The binder covered a largely hydrophobic surface of killer cell lectin-like receptor subfamily F member 2 from Acanthophiinae, made up of the leucine-rich face of a helix, a neighbouring patch of strands and the C-terminal tail. Every effect reported here rests on a model's assessment of the interface, so structures and outcomes alike were computed, not measured.

Target sequence: MRRYMVSLDENYALLNDTDLIWEVEKLALPLALLTVKHQELEAALADLQAKLSTDWIIHEGKMYYFGDQTLQQEEWVKRCAALKAEIVSIEDKDKQRFLGTSVASRSGHFWIGYKYRAQDSKFVWHNPGVPAYVITGLMDFHSIRKTTSVSLLDSKCPMPYKCWMNHPCDEHQKGICKKSPEMRWLS

Starting design, a minibinder of 66 residues: SIFRIIARRIAMLDPDSPKFESELQKLAALAEIAHAAGPLSEDEFREVRRLLRAAARRARRRRRRR

Predicted structure:
């Protein structure tokens, strides 16, 4: 203890053991109380979020809507726009994992914005400004040459942890929207 | 109350944290959802946004010091 405290501030080197212990306790107690307060507030915020809406989830500063209405993929694109959002796109592995985890406690299949484009002979994200991310573990059970899109399956998917599958866009499924909070008022 | 919880969390934002911007966005999103769902009144929502704006301005002033 003494050597560590002196490495932080040489003024501690002149303190006897009683005074040094007191200085450590003066730093430790306020920090511990602040840490407990912070943890309590984070728990209260998580509880608040869970009670406000079962359909909207906040993750990494973005808002995700898990809609229960079953619609065709194009109808979900329009419904997301009506919510001032976009059908969800995935920028990286962390977002893919977050969505997969979030659906594990839900039921049904959820449309996302990963749609086959015949002109490019590949799946593309609805938002063209996002870096091209390729979904890990995509299962292709349907013809790619039709108007198909990828949906996220619940925990009843054919393979554990691989619940991403293409479907014909005219199938009726639930959907996921993403938006950012309105921030223009910050300026 | 919902307002008090959010306001206290805003007061604990660290302007020097590398997570400041993402935490700011989280609180803005939570306030938006709480207002739309009903529990956060229009006056309370306006005050939350004022508090967030103040926190953002203070963080910007700290970054401008050279």
């Amino acid at each position: 203890m003494r050597r560590y405290m002196v490495s932080l501030d040489e003024n501690y080197a002149l303190l006897n053991d009683t005074d040094l212990i007191w200085e450590v306790e003066k730093l430790a107690l306020p920090l511990a109380l602040l840490t407990v307060k912070h943890q309590e507030l984070e728990a209260a915020l998580a509880d608040l979020q869970a009670k406000l809406s079962t359909d909207w989830i906040i993750h990494e500063g973005k808002m995700y809507y898990f809609g229960d209405q079953t619609l065709q993929q194009e109808e979900w694109v329009k419904r997301c726009a009506a919510l001032k959002a976009e059908i969800v796109s995935i920028e990286d592995k962390d977002k893919q994992r977050f969505l997969g985890t979030s659906v594990a406690s839900r039921s049904g299949h959820f449309w996302i914005g990963y749609k086959y484009r015949a002109q490019d002979s590949k799946f593309v994200w609805h938002n063209p400004g996002v870096p091209a991310y390729v979904i890990t573990g995509l299962m292709d059970f349907h013809s790619i040459r039709k108007t198909t899109s990828v949906s996220l399956l619940d925990s009843k998917c054919p393979m554990p942890y691989k619940c991403w599958m293409n479907h014909p866009c005219d199938e009726h499924q639930k959907g996921i929207c993403k938006k950012s909070p309105e921030m223009r008022w910050l300026s | 109350s919902i307002f008090r919880i959010i306001a206290r969390r805003i007061a604990m934002l660290d302007p020097d944290s590398p997570k400041f911007e993402s935490e700011l966005q989280k609180l803005a999103a939570l306030a938006e959802i709480a207002h739309a769902a009903g529990p956060l009144s229009e006056d309370e929502f306006r005050e939350v946004r004022r508090l967030l704006r103040a926190a953002a301005r203070r963080a910007r002033r700290r970054r401008r010091r050279r």

The binder's first helix lay along the target helix from L34 to L48. Its second crossed the target's W56, I58 and M63, and its third met the target's tail at W185 and L186. Each mutant was made from the best design so far, called the reference, and compared with it. Replacements always name binder residues.

The first mutant was I2L+R9T+R53L. I2 had rested on target L48, R9 had touched target L45 and formed a salt bridge with E42, and R53 had hydrogen-bonded to the target's W185 backbone. Given these replacements, the mutant was expected to fall short of the reference in binding. L2 and T9 only grazed the target helix, while L53 lay against the tail without the hydrogen bond, suggesting a looser hold at both sites.

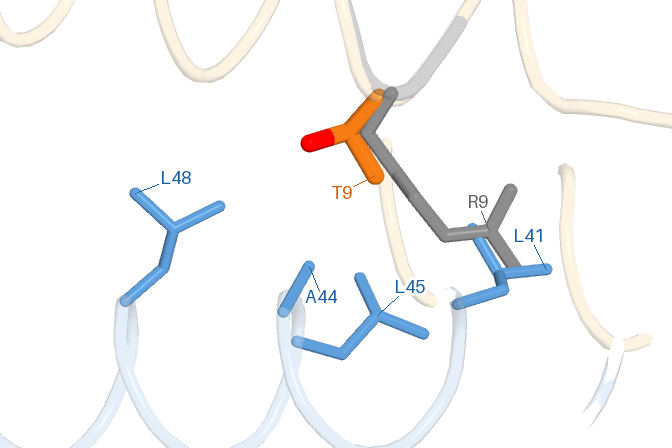
R9T near target L41, A44, L45 and L48, with the old binder laid onto the new pose; in close-ups the old side chain is gray, the new one orange and target residues blue. In every panel, a dashed line is a polar contact in that particular model; a bond that most other predictions lack is treated as absent in the text.

In M12Y+K26L+R53L, the methionine had touched target L34, H38 and L41, K26 had made only glancing contacts, and R53 had held the tail backbone. Carrying these changes, the binder was predicted to attach less firmly. L26 found target L45, but Y12 touched only target K37, and the bond from position 53 was again missing. The rigid ring may have fitted the helix less well than flexible methionine.

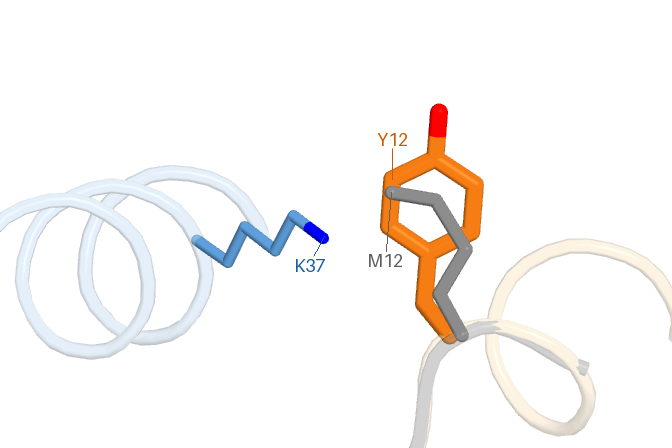
M12Y beside target K37, with the old binder laid onto the new pose.

I2T+E23D altered the isoleucine on target L48 and a glutamate lying close to target E42. With both made, the binder was predicted to bind better, and it became the reference. T2 kept its contact, D23 had no steady partner, and binder L27 settled onto target L45. Shortening the acid probably eased repulsion between like charges, although neither replacement was tested alone.

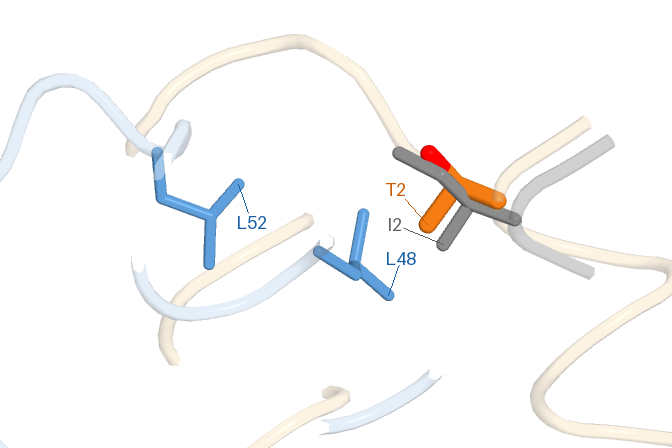
I2T with target L48 and L52.

A36I+A37Q+P39K changed the end of the second helix and the following loop. A36 had no steady contact, A37 had brushed target L52 and S53, and P39 had rested on target L52. In the model, this mutant appeared to bind less tightly. Q37 hydrogen-bonded to the backbone of target L52, and K39 still touched that residue, but contacts with target K37, M183 and P181 were lost elsewhere, perhaps outweighing the gain.

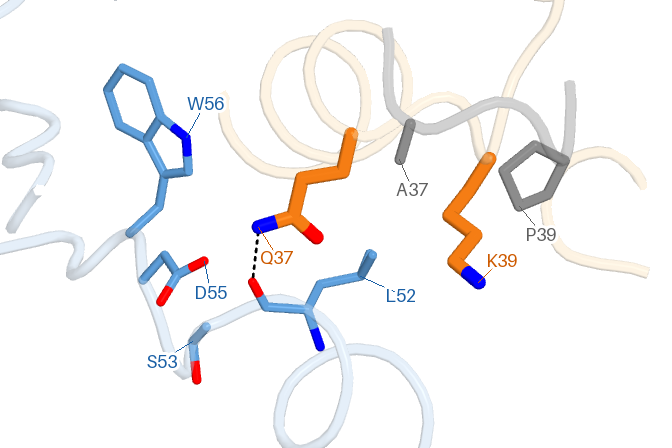
A37Q+P39K with target L52, S53, D55 and W56.

A29V+E32H+R49Y involved the middle of the interface. A29 had sat against target I58, M63 and P181, E32 had paired with target K179 and bonded to the E182 backbone, and R49 had lain on target W185. Under these replacements, predicted affinity went down. The pose shifted, H32 offered K179 a hydrogen bond in place of the salt bridge, and V29 lost P181. A new bond from Y49 to the target's E182 backbone apparently did not compensate.

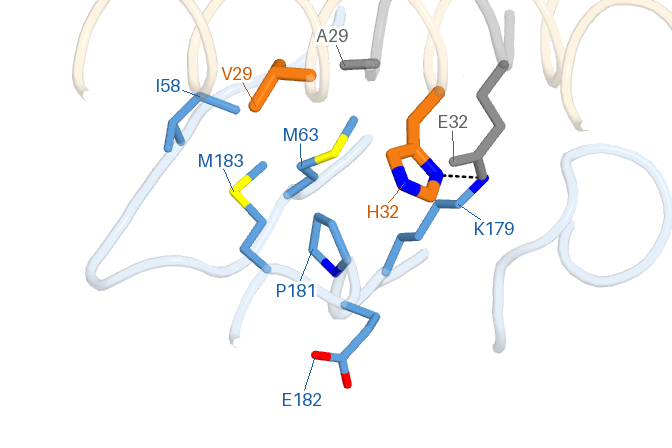
E32H+A29V among target I58, M63, K179, P181, E182 and M183.

I6K+R8Q+R53A replaced residues that had touched target L48, L41 and the tail, respectively. For this mutant, the computed association was strongly disfavored relative to the reference. No reliable pose emerged, so new contacts could not be read. A charge beside a leucine and the removal of a hydrogen-bond donor were both plausible costs.

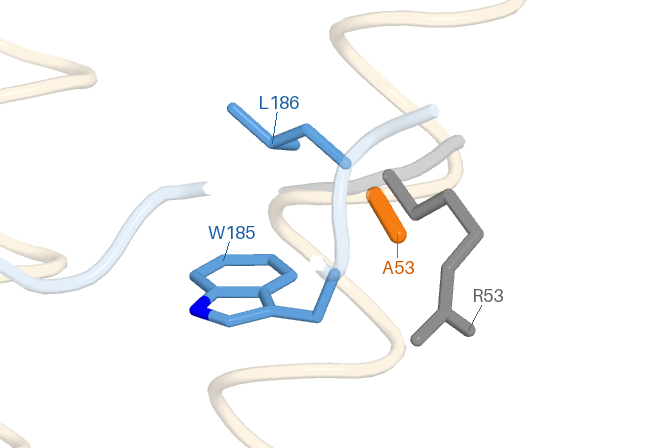
R53A near target W185 and L186, with the mutant laid onto the earlier design's pose.

E32D+L52V shortened the partner of target K179 and a binder leucine lying on target W185. The mutant was expected to fall far short of the reference. In a shifted pose, D32 lost the salt bridge and lay near the like charge of target E182, while V52 scarcely reached the tail. Each side chain kept its chemical character but seemed too short for its former partner.

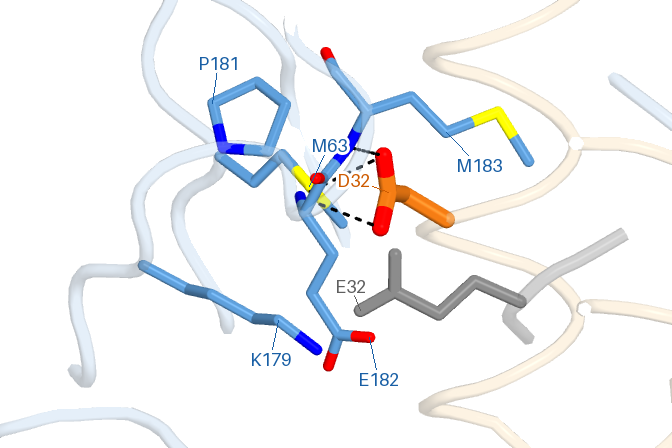
E32D with target M63, K179, P181, E182 and M183.

In L24W+L30I+A34S, L24 had touched target M183 and L186, L30 had fitted among target L48, Q49 and I58, and A34 had met target L52. Carrying all three, the binder was predicted to attach less firmly. I30 exchanged L48 for L45, and S34 made only faint contact. W24 spread over the tail, but binder R49 and L52 lost target W185, so the added bulk may have displaced useful packing.

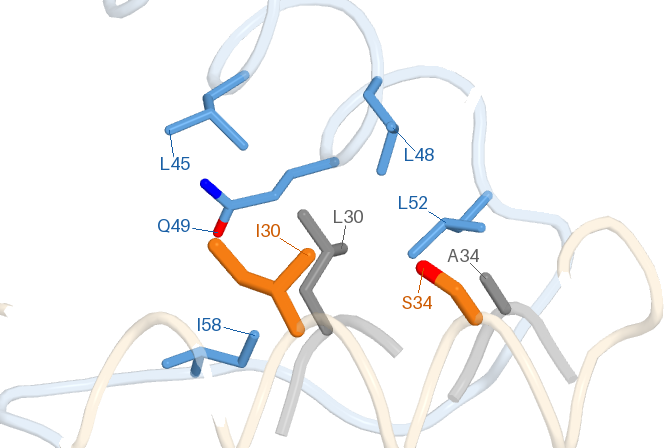
L30I+A34S with target L45, L48, Q49, L52 and I58.

R9I+A36I+A37Q replaced two scarcely engaged alanines and an arginine that had touched target L45, hydrogen-bonded to H38 and paired with E42. So altered, the binder was predicted to bind better and became the reference. The pose shifted, seating I9 on target A44, L45 and L48, while Q37 hydrogen-bonded to target S53 and the L52 backbone, and I36 brushed the strands. The same alanine replacements had lost ground alongside P39K, which suggested, without proving, that matching isoleucine to a nonpolar patch mattered.

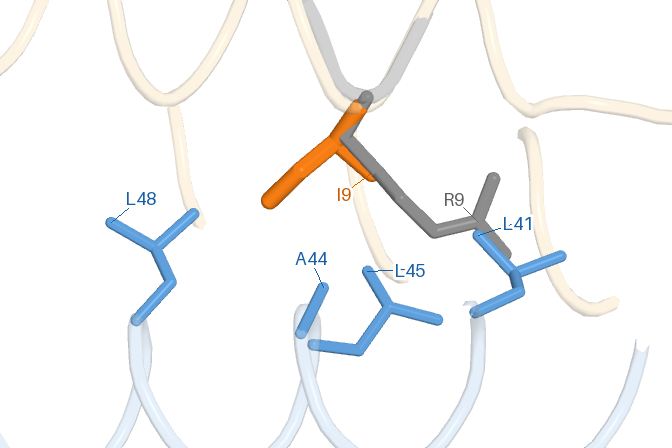
R9I near target L41, A44, L45 and L48, with the old binder laid onto the new pose.

I9M+L52K+A56G changed that newly seated isoleucine, the binder leucine on target W185 and an alanine grazing target L186. The modelled binder appeared to bind much less tightly. M9 still touched the target helix and K52 bonded to the target's R184 backbone, but binder M12 lost target E40 and A44. The contacts hardly explained so large a drop; more flexible side chains and a helix-weakening glycine may have contributed.

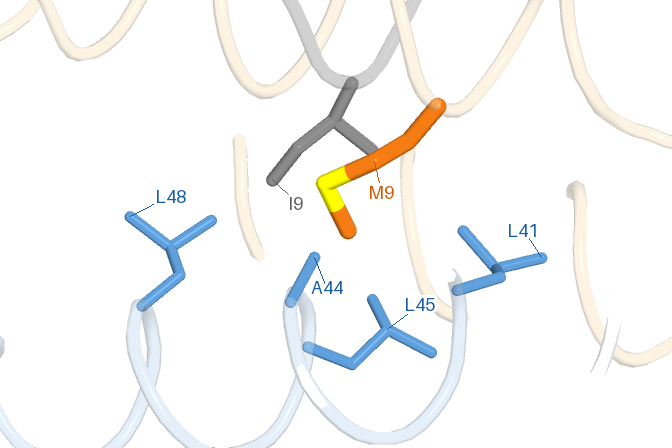
I9M with target L41, A44, L45 and L48.

I9N+R49K+R53Y exchanged the same isoleucine and both arginines that had engaged target W185. Under these replacements, computed affinity fell steeply. N9 touched target L41 and L45, but binder M12 came away from that helix. K49 gained a salt bridge with target E182, while Y53 touched target L186 without bonding to the backbone. A polar amide among leucines and the missing bond were likely penalties.

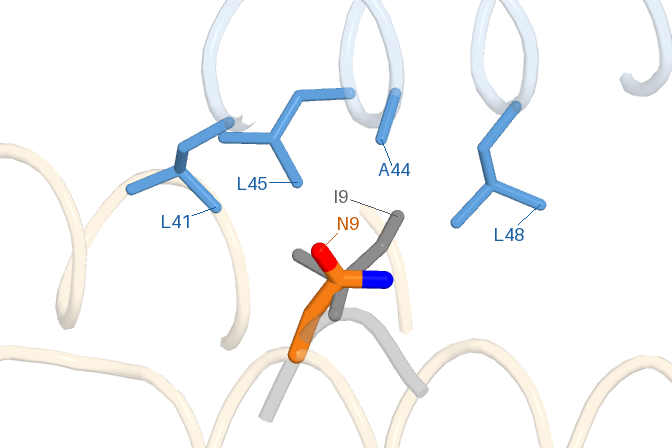
I9N with target L41, A44, L45 and L48.

In Q25H+P39K+F45Y, only the glutamine had a steady partner, target M183. The predicted association was favored over the reference, and all three replacements were carried forward. H25 stayed on M183, Y45 brushed target W185, and K39 hydrogen-bonded to the backbone of target K51. That bond may have helped; it had been absent when P39K was tried before the pose shifted.

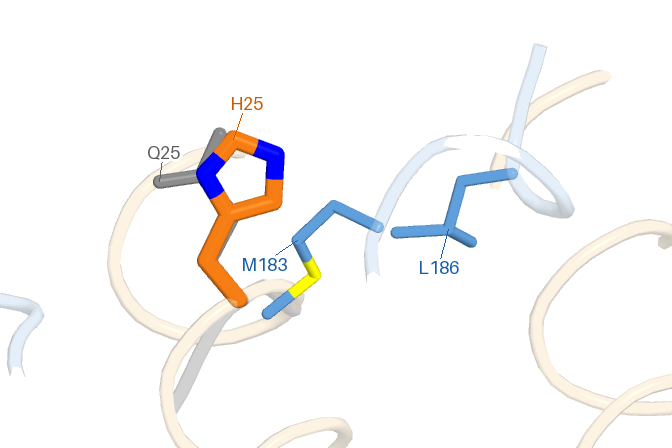
Q25H with target M183 and L186.

H25T+K26T+R49Q replaced the histidine on target M183, a lysine skimming target Q49 and I58, and an arginine on target W185. The mutant was expected to roughly equal the reference, which was retained. T25 and binder Q49 preserved the tail contacts and T26 remained marginal, suggesting that these positions needed neither a ring nor a positive charge.

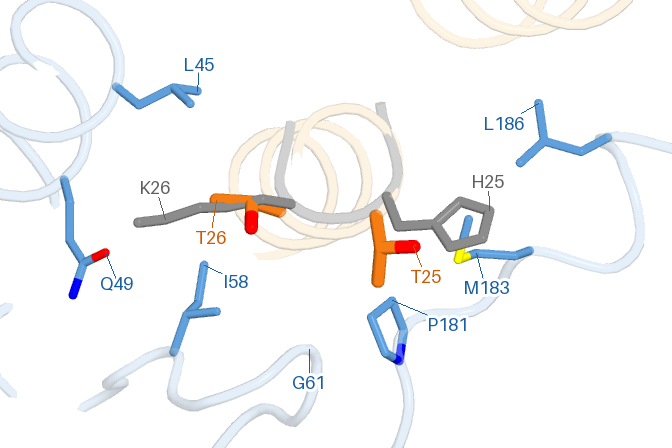
H25T+K26T with target L45, Q49, I58, G61, P181, M183 and L186.

I9K+L30R+A56V altered the isoleucine on the target helix, the leucine among target L48, Q49, L52 and I58, and the alanine near target L186. Carrying these, the binder was predicted to attach far less firmly. K9 had no steady contact, R30 only grazed I58, and V56 remained peripheral. Charged groups are costly to bury, which probably emptied two hydrophobic sites at once.

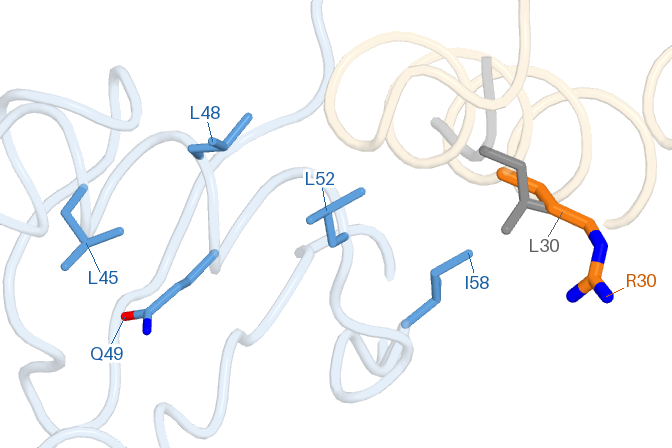
L30R with target L45, L48, Q49, L52 and I58.

D23E+L30V+R49Y changed that same leucine, an aspartate by then resting on target L41, and the arginine lying on target W185. With these made, predicted binding was far worse. V30 kept only target L48, E23 barely reached target L45, and binder K19 lost its salt bridge with target E42, although Y49 lay along the tail. Valine was probably too short to span helix and strand.

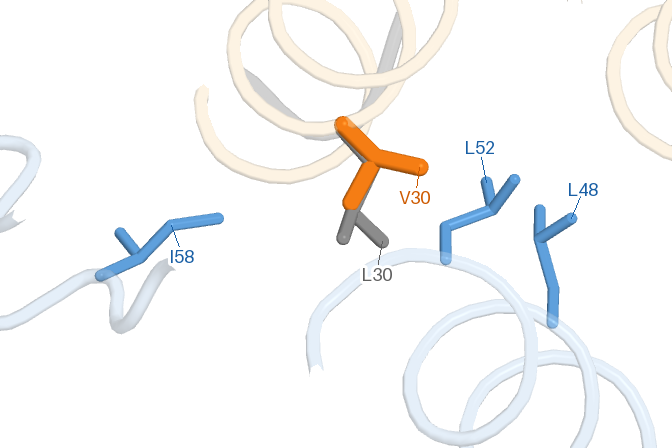
L30V near target L48, L52 and I58, with the old binder laid onto the new pose.

I6L+L27A replaced residues lying on target L48 and L45, respectively. In the model, the binder appeared to bind about as tightly, and the reference stood. L6 kept its contact while A27 nearly lost its own. Position 27 seemed to contribute little, unless gains elsewhere, including a bond from binder R60 to the target's L186 backbone, masked the loss.

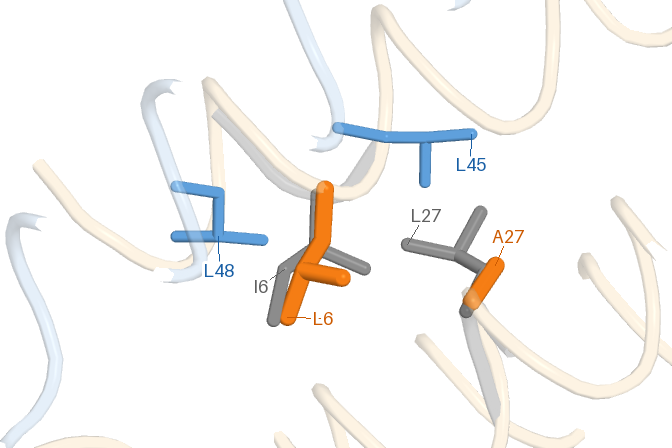
I6L+L27A with target L45 and L48.

In I5T+D23F+K39R, I5 had skimmed target L48 and K51, D23 had touched target L41, and K39 had bonded to the target's K51 backbone. Predicted affinity held about steady, leaving the reference unchanged. F23 covered target H38, L41, E42 and L45, and R39 added a bond to the target's L52 backbone. The contacts did not explain why this brought no gain.

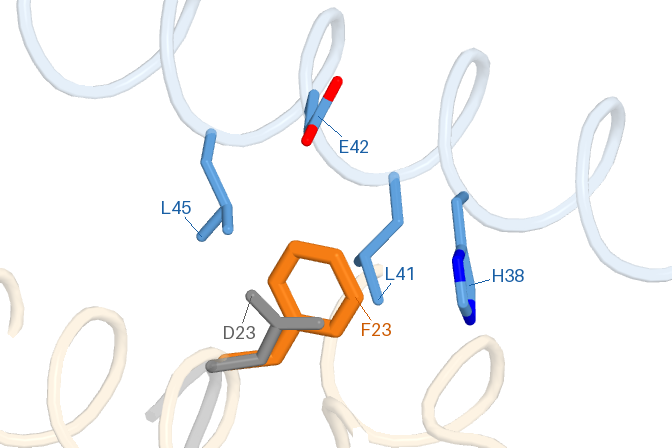
D23F with target H38, L41, E42 and L45.

A7V+K26T+A29G changed an alanine with no steady contact, the marginal lysine, and the alanine against target I58, M63 and P181. The computed association was disfavored relative to the reference. V7 found no partner and T26 reached target L45, but G29 made only faint contacts. Since K26T had appeared in a neutral mutant, suspicion fell on glycine, which lacks alanine's methyl group and supports helices poorly.

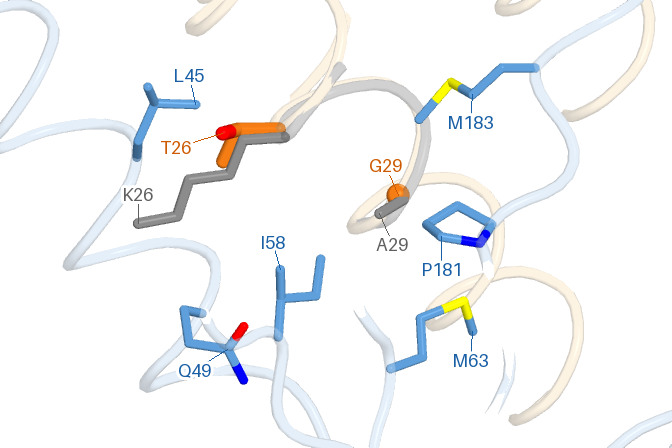
A29G+K26T with target L45, Q49, I58, M63, P181 and M183.

The best design overall carried I2T+R9I+E23D+Q25H+A36I+A37Q+P39K+F45Y. It was predicted to bind far better than the starting design, with a confidently modelled interface.

Final sequence: STFRIIARIIAMLDPDSPKFESDLHKLAALAEIAHIQGKLSEDEYREVRRLLRAAARRARRRRRRR

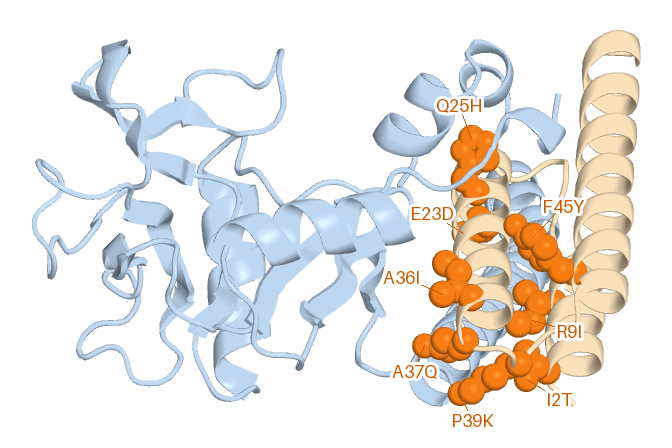
The whole final complex, with the target pale blue, the binder pale orange and side chains that differ from the start as orange spheres.

The predictions favored a closely fitted hydrophobic core, though every replacement came with others and the preferences remained inferences. On the binder, they favored isoleucine at 9 against target A44, L45 and L48, leucine at 30 between the target's helix and I58, and alanine at 29, where both larger and smaller residues accompanied losses. Isoleucine or leucine at 6, methionine at 12 and leucine at 52 supported this core, while binder I33, never varied, covered the strands.

Around the core, they favored polar side chains of sufficient reach: glutamate at 32 for target K179, arginine at 53 for the target's W185 backbone and, alongside I9, glutamine at 37 and lysine or arginine at 39 for target S53 and the nearby backbone. Binder positions 25 to 27 tolerated smaller residues. The predictions argued against charged residues at 6, 9 and 30, against shortening 30, 32 or 52, and against glutamate at 23 near target E42. Added contacts alone were no assurance of better predicted binding.